Designing a nanobody against the ribonuclease P protein component

The target is the ribonuclease P protein component from the Patescibacteria group, possibly a single domain of it: MLTRVNRLTGTGNFDRVKEEGSLFQSESFAIAILLREDEEPSRFGFIVSNKISKRANIRNKIKRILREAVKANLPELKSGFDVIFLVKKVALARQTKDIMNEVSVVFKKADLFK

The starting nanobody, numbered sequentially along its chain: DVQLVESGGGLVQPGGSLRLSCAASGRTDGIAATGWFRQAPGKAREFVVAIDFDGDTKDAVSLEGRFTISRDNAKNTVYLQINSLRPEDTAVYYCASMIRVLDVDYYEESDFDYWGQGTLVTVSS

The two are predicted to dock like this:
Amino acid sequence: MLTRVNRLTGTGNFDRVKEEGSLFQSESFAIAILLREDEEPSRFGFIVSNKISKRANIRNKIKRILREAVKANLPELKSGFDVIFLVKKVALARQTKDIMNEVSVVFKKADLFK
Amino acid sequence: DVQLVESGGGLVQPGGSLRLSCAASGRTDGIAATGWFRQAPGKAREFVVAIDFDGDTKDAVSLEGRFTISRDNAKNTVYLQINSLRPEDTAVYYCASMIRVLDVDYYEESDFDYWGQGTLVTVSS
Repeated sequence: MLTRVNRLTGTGNFDRVKEEGSLFQSESFAIAILLREDEEPSRFGFIVSNKISKRANIRNKIKRILREAVKANLPELKSGFDVIFLVKKVALARQTKDIMNEVSVVFKKADLFK
Repeated sequence: DVQLVESGGGLVQPGGSLRLSCAASGRTDGIAATGWFRQAPGKAREFVVAIDFDGDTKDAVSLEGRFTISRDNAKNTVYLQINSLRPEDTAVYYCASMIRVLDVDYYEESDFDYWGQGTLVTVSS
């Protein structure tokens, strides 16, 4: 689990990142990233639409995998970003290892590593 | 920035079919959705259909399902299949892309950030 300081919360914050952020694609998800005007810890949000699966346990499993992937990279990541994962339907067919690798790759593409 | 180039326009007979292509280059990773608009002579440009990064589609209700959008991610190309062509489909067709994720029922012209130059489709009467 991510600690509270690294969790993106609030509908307004999610909307702002979706509308103002820069989008980067992976196979199982996209990320939207927005640089804040502060140096506080980066915050991460996870969106799995009902269109992906109507079953809450499946949506929660995907979110949990992504949270673990963020946690694994967190010591090497820059501060000051708000980041949202926008999960794609393909994620349902992917293995945990593949999703976790995608996170590292897209973070590098988005220049989120120190 | 994103550059969009349409192709496939031309002269067709009523009842025929045509496939338009929209090739994207540049910062294609940043595209949230790609769509098609059309502008008939003397008319406002109108929304036809769009596809987002996850494959969800939105189309104009008035087009009766004659317009089908698809995407080839390997080629960064979006296609518009137009079936059962009618003289009123005569227009310049524009490809457009948007870089913001919007949770809306339909897209408007102002939602799109990058535009192609258009390709003319003429349906002979």

None of these binders has been made or assayed, so every structure and outcome is a prediction.

Trial 1. The predicted effect of G30Q/I99L is negative. In the parent sequence, Gly30 of CDR1 only grazes the target's Leu23, and Ile99 of CDR3 only grazes its Gly21. The variant cannot be placed reliably on the target. Glutamine may crowd a spot that glycine fits, but such light contacts explain little.

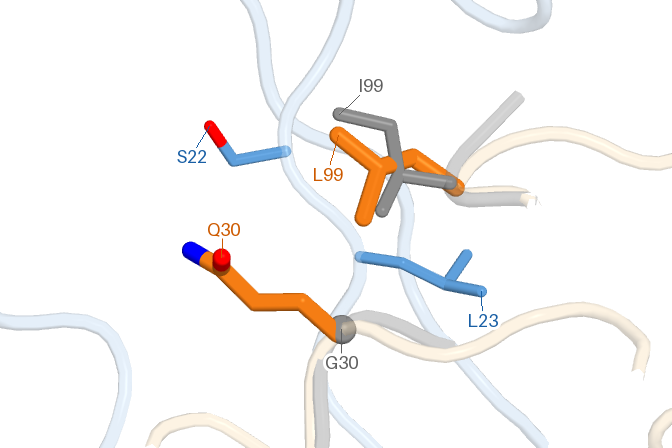
G30Q/I99L is overlaid on the parent pose near target Ser22 and Leu23, with old side chains in gray, new ones in orange and target residues in blue. Throughout, dashed lines are the polar contacts of just the one model drawn; the discussion ignores those that don't recur across predictions.

Trial 2. I31V/V101W has a negative predicted effect. The binder's Ile31 makes a backbone hydrogen bond to target Gln25, while its Val101 rests against target Lys18 and Leu23 and shares a backbone hydrogen bond with Lys18. The variant's binding mode is uncertain. Valine at 31 could in principle keep a backbone bond, so the bulky tryptophan is the likelier cause.

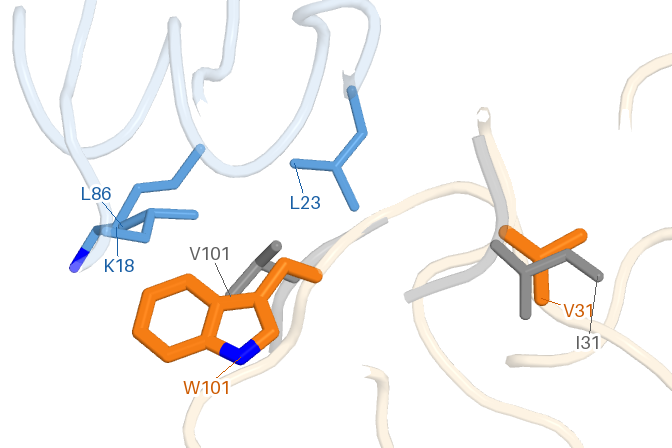
I31V/V101W is shown with target Lys18, Leu23 and Leu86.

Trial 3. For R27I/V101D, the predicted effect is negative. Arg27 in CDR1 lies against target Phe24 and hydrogen-bonds to the backbone of target Leu23. No dependable model of the new complex emerges. Isoleucine lacks arginine's polar tip, and aspartate puts a charge where Val101 makes nonpolar contact, so either mutation could be responsible.

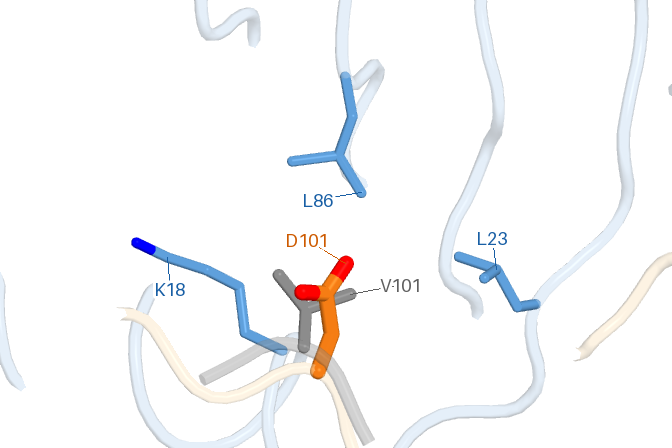
V101D is overlaid on the parent pose beside target Lys18, Leu23 and Leu86.

Trial 4. With D29N/G30A, the predicted effect is negative. The binder's Asp29 sits against Phe24 and Gln25 on a target strand, hydrogen-bonds with Gln25, and forms a salt bridge to Lys109 on a target helix. The variant has no well-defined placement. Asparagine keeps the shape but drops the charge, which may matter more than the added methyl at binder position 30.

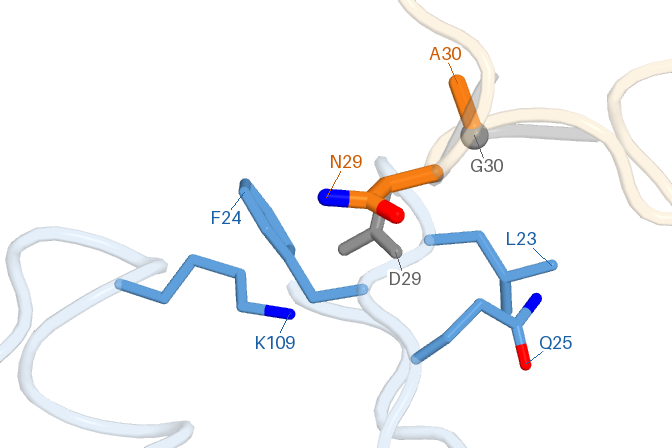
D29N/G30A is overlaid on the parent pose with target Leu23, Phe24, Gln25 and Lys109.

Trial 5. D29N/I99M gives a negative predicted effect, and the binding mode is again unresolved. The binder's Ile99 has only its faint contact with target Gly21 to lose. Two setbacks sharing D29N suggest that the salt bridge to target Lys109 matters, although neither tests that mutation alone.

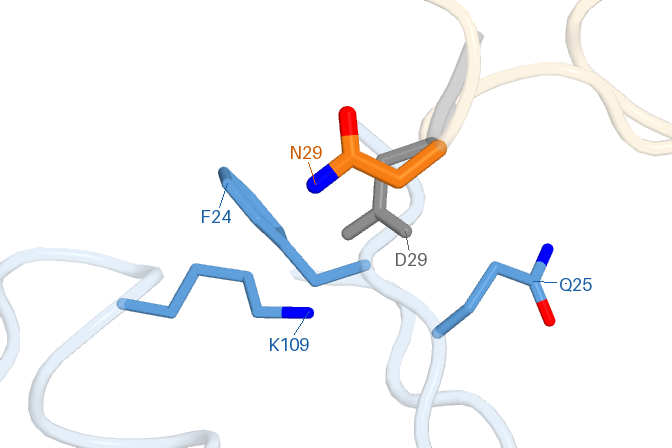
D29N is overlaid on the parent pose near target Phe24, Gln25 and Lys109.

Trial 6. The predicted effect of D54W/G55D is strongly positive, and this becomes the parent sequence. In CDR2, Asp54 touches target Lys88 and hydrogen-bonds to the backbone of target Lys89. Trp54 instead lies against Leu86 and hydrogen-bonds to the backbone of Val87, both on a target strand. Its indole ring can cover a nonpolar surface while donating a hydrogen bond, a plausible source of the gain. Binder position 55 makes no lasting contact before or after, though Asp55 could influence the loop.

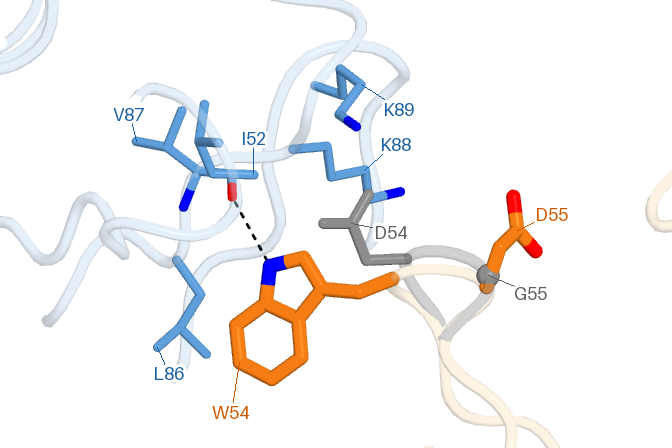
D54W/G55D is shown with target Ile52, Leu86, Val87, Lys88 and Lys89.

Trial 7. G30S/F53L/D56F has an essentially neutral predicted effect, so the parent sequence stays. The binder's Phe53 presses against target Ala30 and Leu86, whereas the smaller Leu53 only brushes target Leu23, Gln25, Leu86 and Lys88. Asp56 gives up a salt bridge to Lys51 in a target loop, and Phe56 leans on that lysine instead. Ser30, like glycine, just reaches target Leu23. The changes may offset one another, or each may be minor.

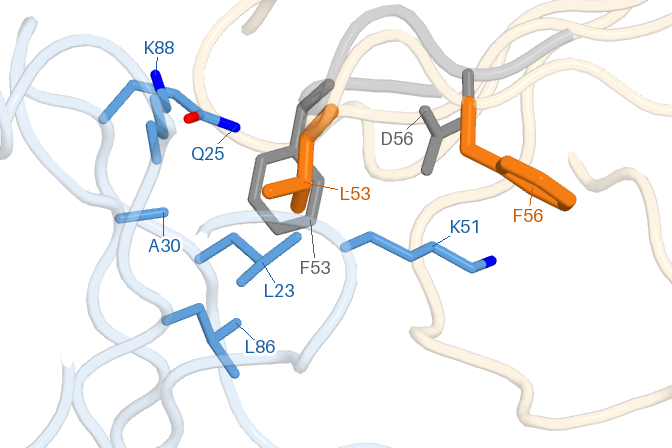
F53L/D56F is shown with target Leu23, Gln25, Ala30, Lys51, Leu86 and Lys88.

Trial 8. For T34S/F53L/D56F, the predicted effect is strongly negative. The complex cannot be modelled with confidence. The same CDR2 pair is tolerated in trial 7, which points to T34S or the absence of G30S. The binder's Thr34 has no lasting target contact, so any role it plays is probably within the nanobody.

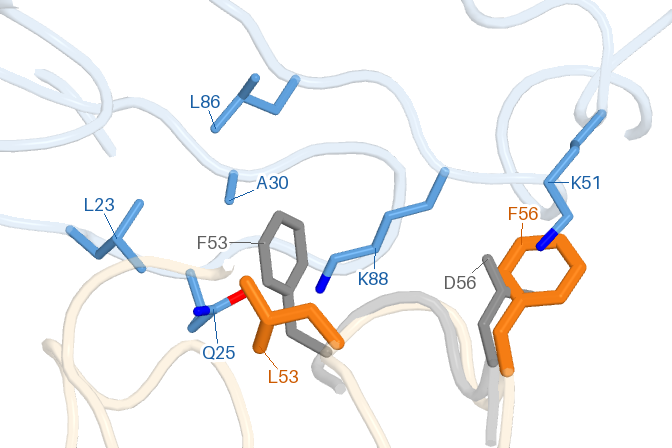
F53L/D56F is overlaid on the parent pose among target Leu23, Gln25, Ala30, Lys51, Leu86 and Lys88.

Trial 9. G30S/D111Y brings a positive predicted effect, and both mutations are kept. The binder's Ser30 still only skims target Leu23, and position 111 in CDR3 has no persistent contact as either aspartate or tyrosine. Elsewhere in CDR3, Leu102 now settles against target Glu19. A shift in the loop is possible, but the mutated residues' own contacts do not explain the gain.

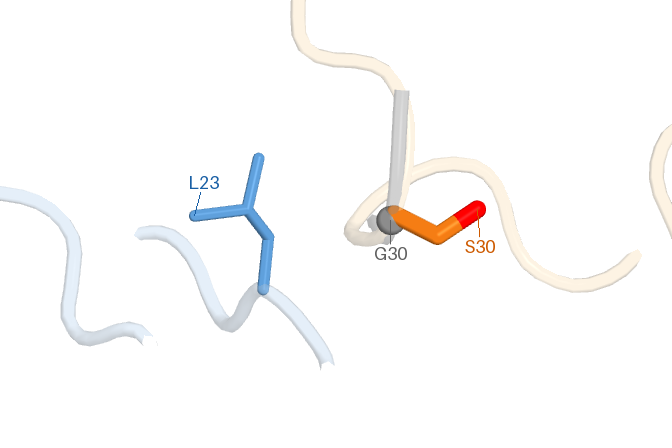
G30S is shown beside target Leu23.

Trial 10. The predicted effect of R27P/R100P is strongly negative. In the parent, Arg27 engages target Leu23 and Phe24, and Arg100 lies along Glu19 on a target helix. The variant finds no reliable position. Proline removes each long, charged side chain and restricts the backbone, which could disturb either loop.

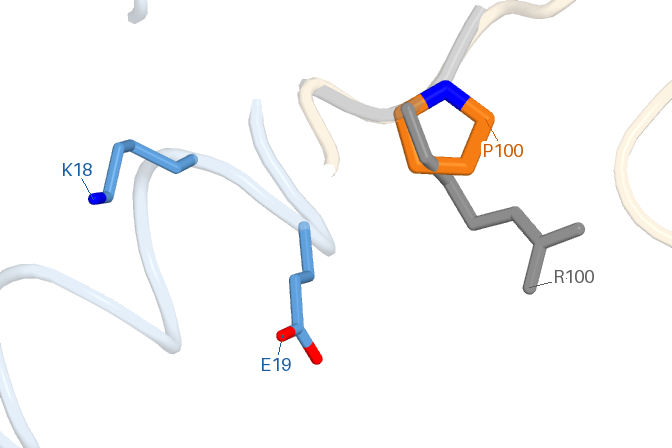
R100P is overlaid on the parent pose near target Lys18 and Glu19.

Trial 11. With F53L/D56F/V104K the predicted effect is positive, giving a new parent sequence. Leu53 trades phenylalanine's contact with target Ala30 and Leu86 for glancing ones with target Leu23, Gln25 and Lys88. Phe56 again replaces the salt bridge by resting on target Lys51, whose long hydrocarbon stem suits a ring. Binder position 104 has no regular contact either way, while Asp103 comes close to the like-charged target Asp15. This design differs from that of trial 7 only by Lys104 and Tyr111, so the advantage may arise indirectly through CDR3.

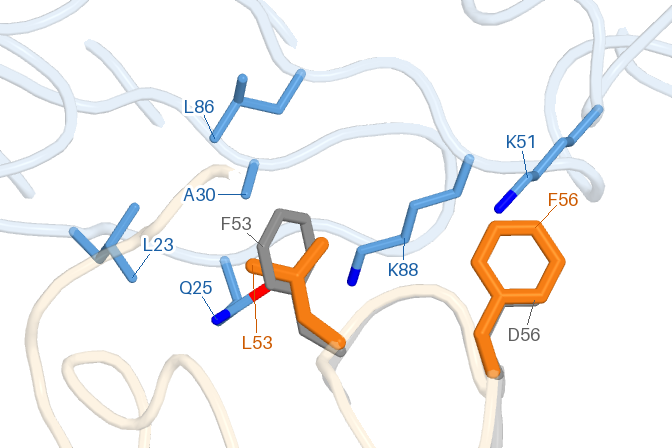
F53L/D56F is shown among target Leu23, Gln25, Ala30, Lys51, Leu86 and Lys88.

Trial 12. L53Y/L102H has a strongly negative predicted effect. The binder's Tyr53 gains contact with target Leu86, and Trp54 with target Ser49. However, His102 loses leucine's contact with target Glu19, and Arg27 loses both its bond to target Leu23 and its contact with Phe24. The losses in separate loops suggest that the binder sits differently, though neither mutation can be singled out.

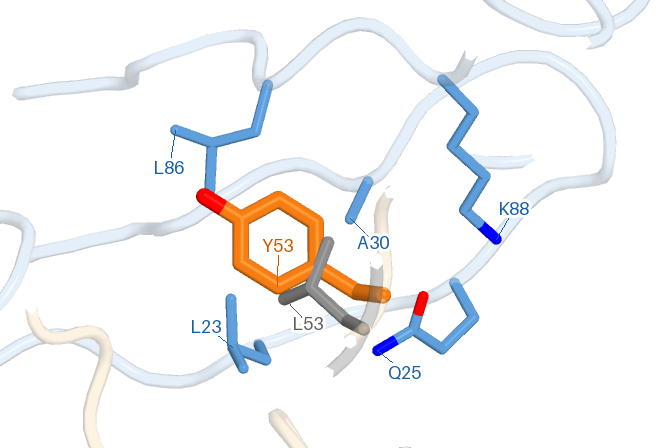
L53Y is shown with target Leu23, Gln25, Ala30, Leu86 and Lys88.

Trial 13. For R100I/D103G, the predicted effect is strongly negative. The parent's Arg100 lies against target Glu19, and its Asp103, although near target Asp15, forms a salt bridge with target Lys18. The variant's placement is doubtful. Both mutations remove charges that complement this helix, and glycine may also loosen CDR3.

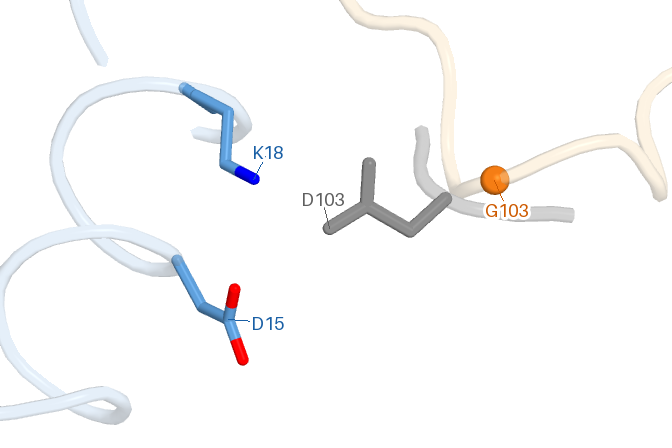
D103G is overlaid on the parent pose beside target Asp15 and Lys18.

Trial 14. F56W/R100T gives a strongly negative predicted effect, with no trustworthy model of the complex. Tryptophan may be too large where the binder's Phe56 meets target Lys51. Threonine is shorter than Arg100 and offers no positive charge to target Glu19. Every replacement of Arg100 so far accompanies a setback, though always with a second mutation.

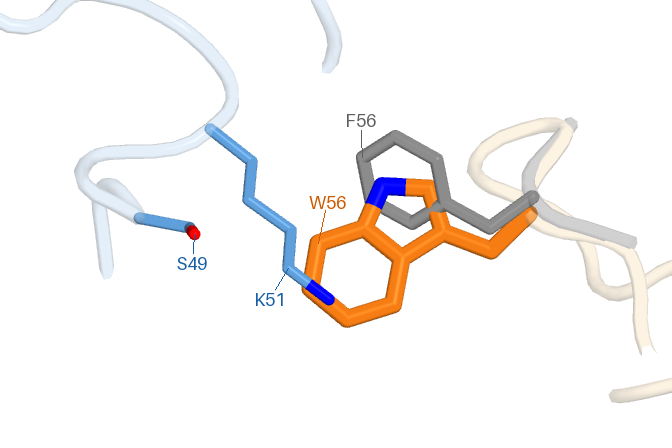
F56W is overlaid on the parent pose near target Ser49 and Lys51.

Trial 15. The predicted effect of S30W/D103Y is strongly negative. Ser30 is a small binder residue at the edge of target Leu23, and Asp103 pairs with target Lys18. The new binding mode is unclear. Tryptophan may crowd the target strand, while tyrosine removes the repulsion from target Asp15 only by giving up the salt bridge too.

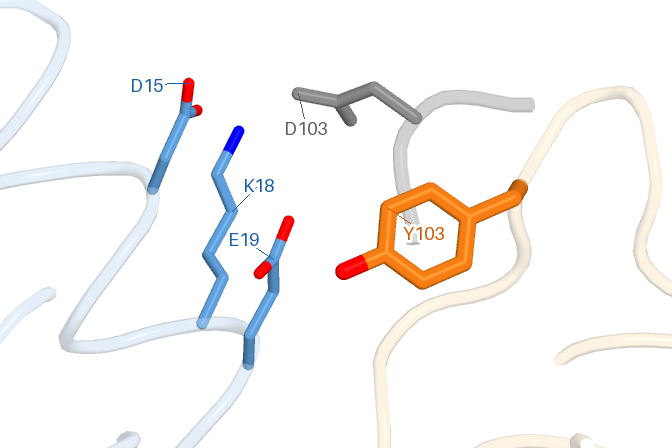
D103Y is overlaid on the parent pose with target Asp15, Lys18 and Glu19.

Trial 16. M98G/L102P has a positive predicted effect and is carried forward. Binder position 98 has no sustained contact before or after, and Pro102 gives up leucine's contact with target Glu19. The gains lie elsewhere: Arg100 forms a salt bridge with Glu19, and both Leu53 and Val101 close against target Leu86, although Arg27 loses its hydrogen bond to target Leu23. Glycine and proline may together reshape CDR3. Since His102 also loses the Glu19 contact, that loss alone is unlikely to explain trial 12.

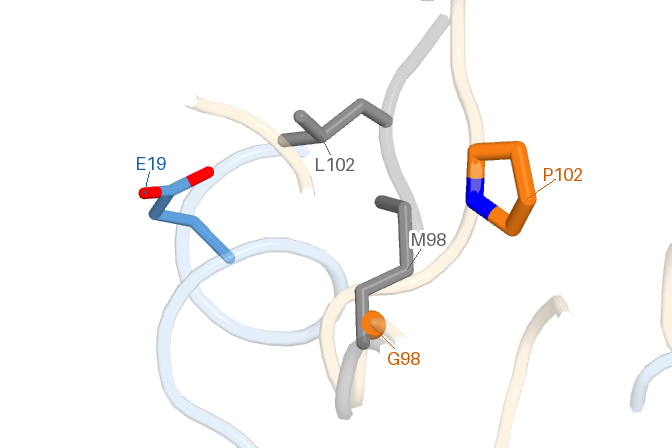
M98G/L102P is shown with target Glu19.

Trial 17. With D29S/R100K, the predicted effect is strongly negative. The binder's Ser29 retains a backbone hydrogen bond to target Gln25, but loses aspartate's other contacts with Gln25 and Phe24 and its salt bridge to Lys109. Lys100 still touches target Glu19 without forming a salt bridge, and Leu53 parts from target Leu86. The lost ion pairs probably contribute, and keeping a positive charge at 100 does not by itself preserve the pairing.

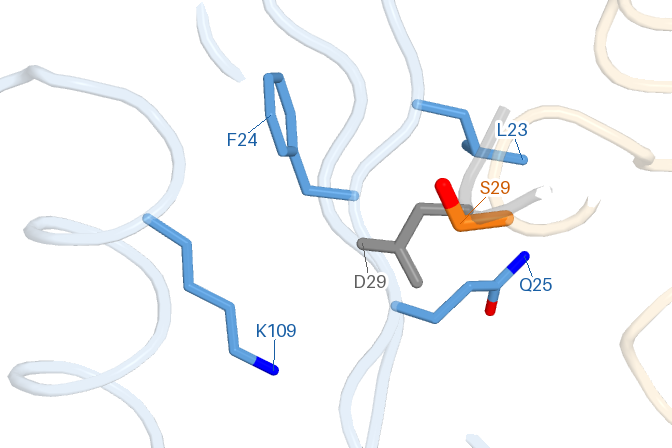
D29S is shown with target Leu23, Phe24, Gln25 and Lys109.

The best design comes from trial 16 and carries G30S/F53L/D54W/G55D/D56F/M98G/L102P/V104K/D111Y. It is predicted to be far better than the start, with a confidently modelled interface.

Its sequence is: DVQLVESGGGLVQPGGSLRLSCAASGRTDSIAATGWFRQAPGKAREFVVAIDLWDFTKDAVSLEGRFTISRDNAKNTVYLQINSLRPEDTAVYYCASGIRVPDKDYYEESYFDYWGQGTLVTVSS

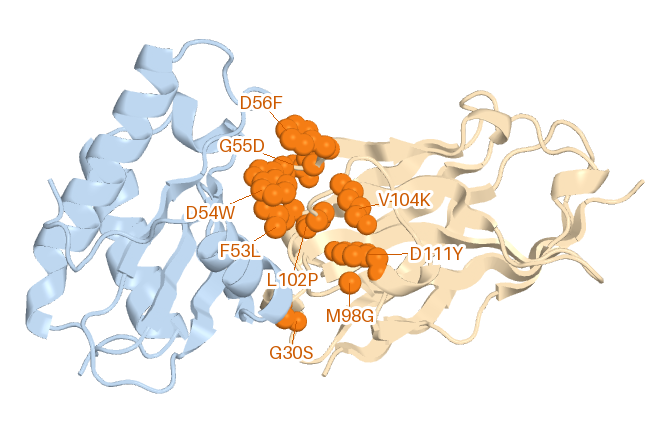
The whole final complex is shown with the target in pale blue, the binder in pale orange and side chains that differ from the start as orange spheres.

The predictions favor a binder that covers the target's Leu86 with nonpolar side chains and pairs charges nearby. In CDR2, this means tryptophan at 54, which also hydrogen-bonds to the backbone of target Val87, with leucine at 53 beside it and phenylalanine at 56 against target Lys51. In CDR1, they favor aspartate at 29 for target Phe24, Gln25 and Lys109, a small residue at 30, and the backbone bond from Ile31 to target Gln25. In CDR3, they favor arginine at 100 for target Glu19 and a compact valine at 101 against target Lys18, Leu23 and Leu86, perhaps positioned by Gly98 and Pro102.

The predictions disfavor replacing the binder's Asp29 or Arg100, even conservatively, and placing bulk at 30 or bulk or negative charge at 101. Replacing Arg27, Thr34 or Asp103 also accompanies poorer outcomes, despite Asp103's closeness to target Asp15. Because every trial combines mutations, these single-position preferences remain inferences.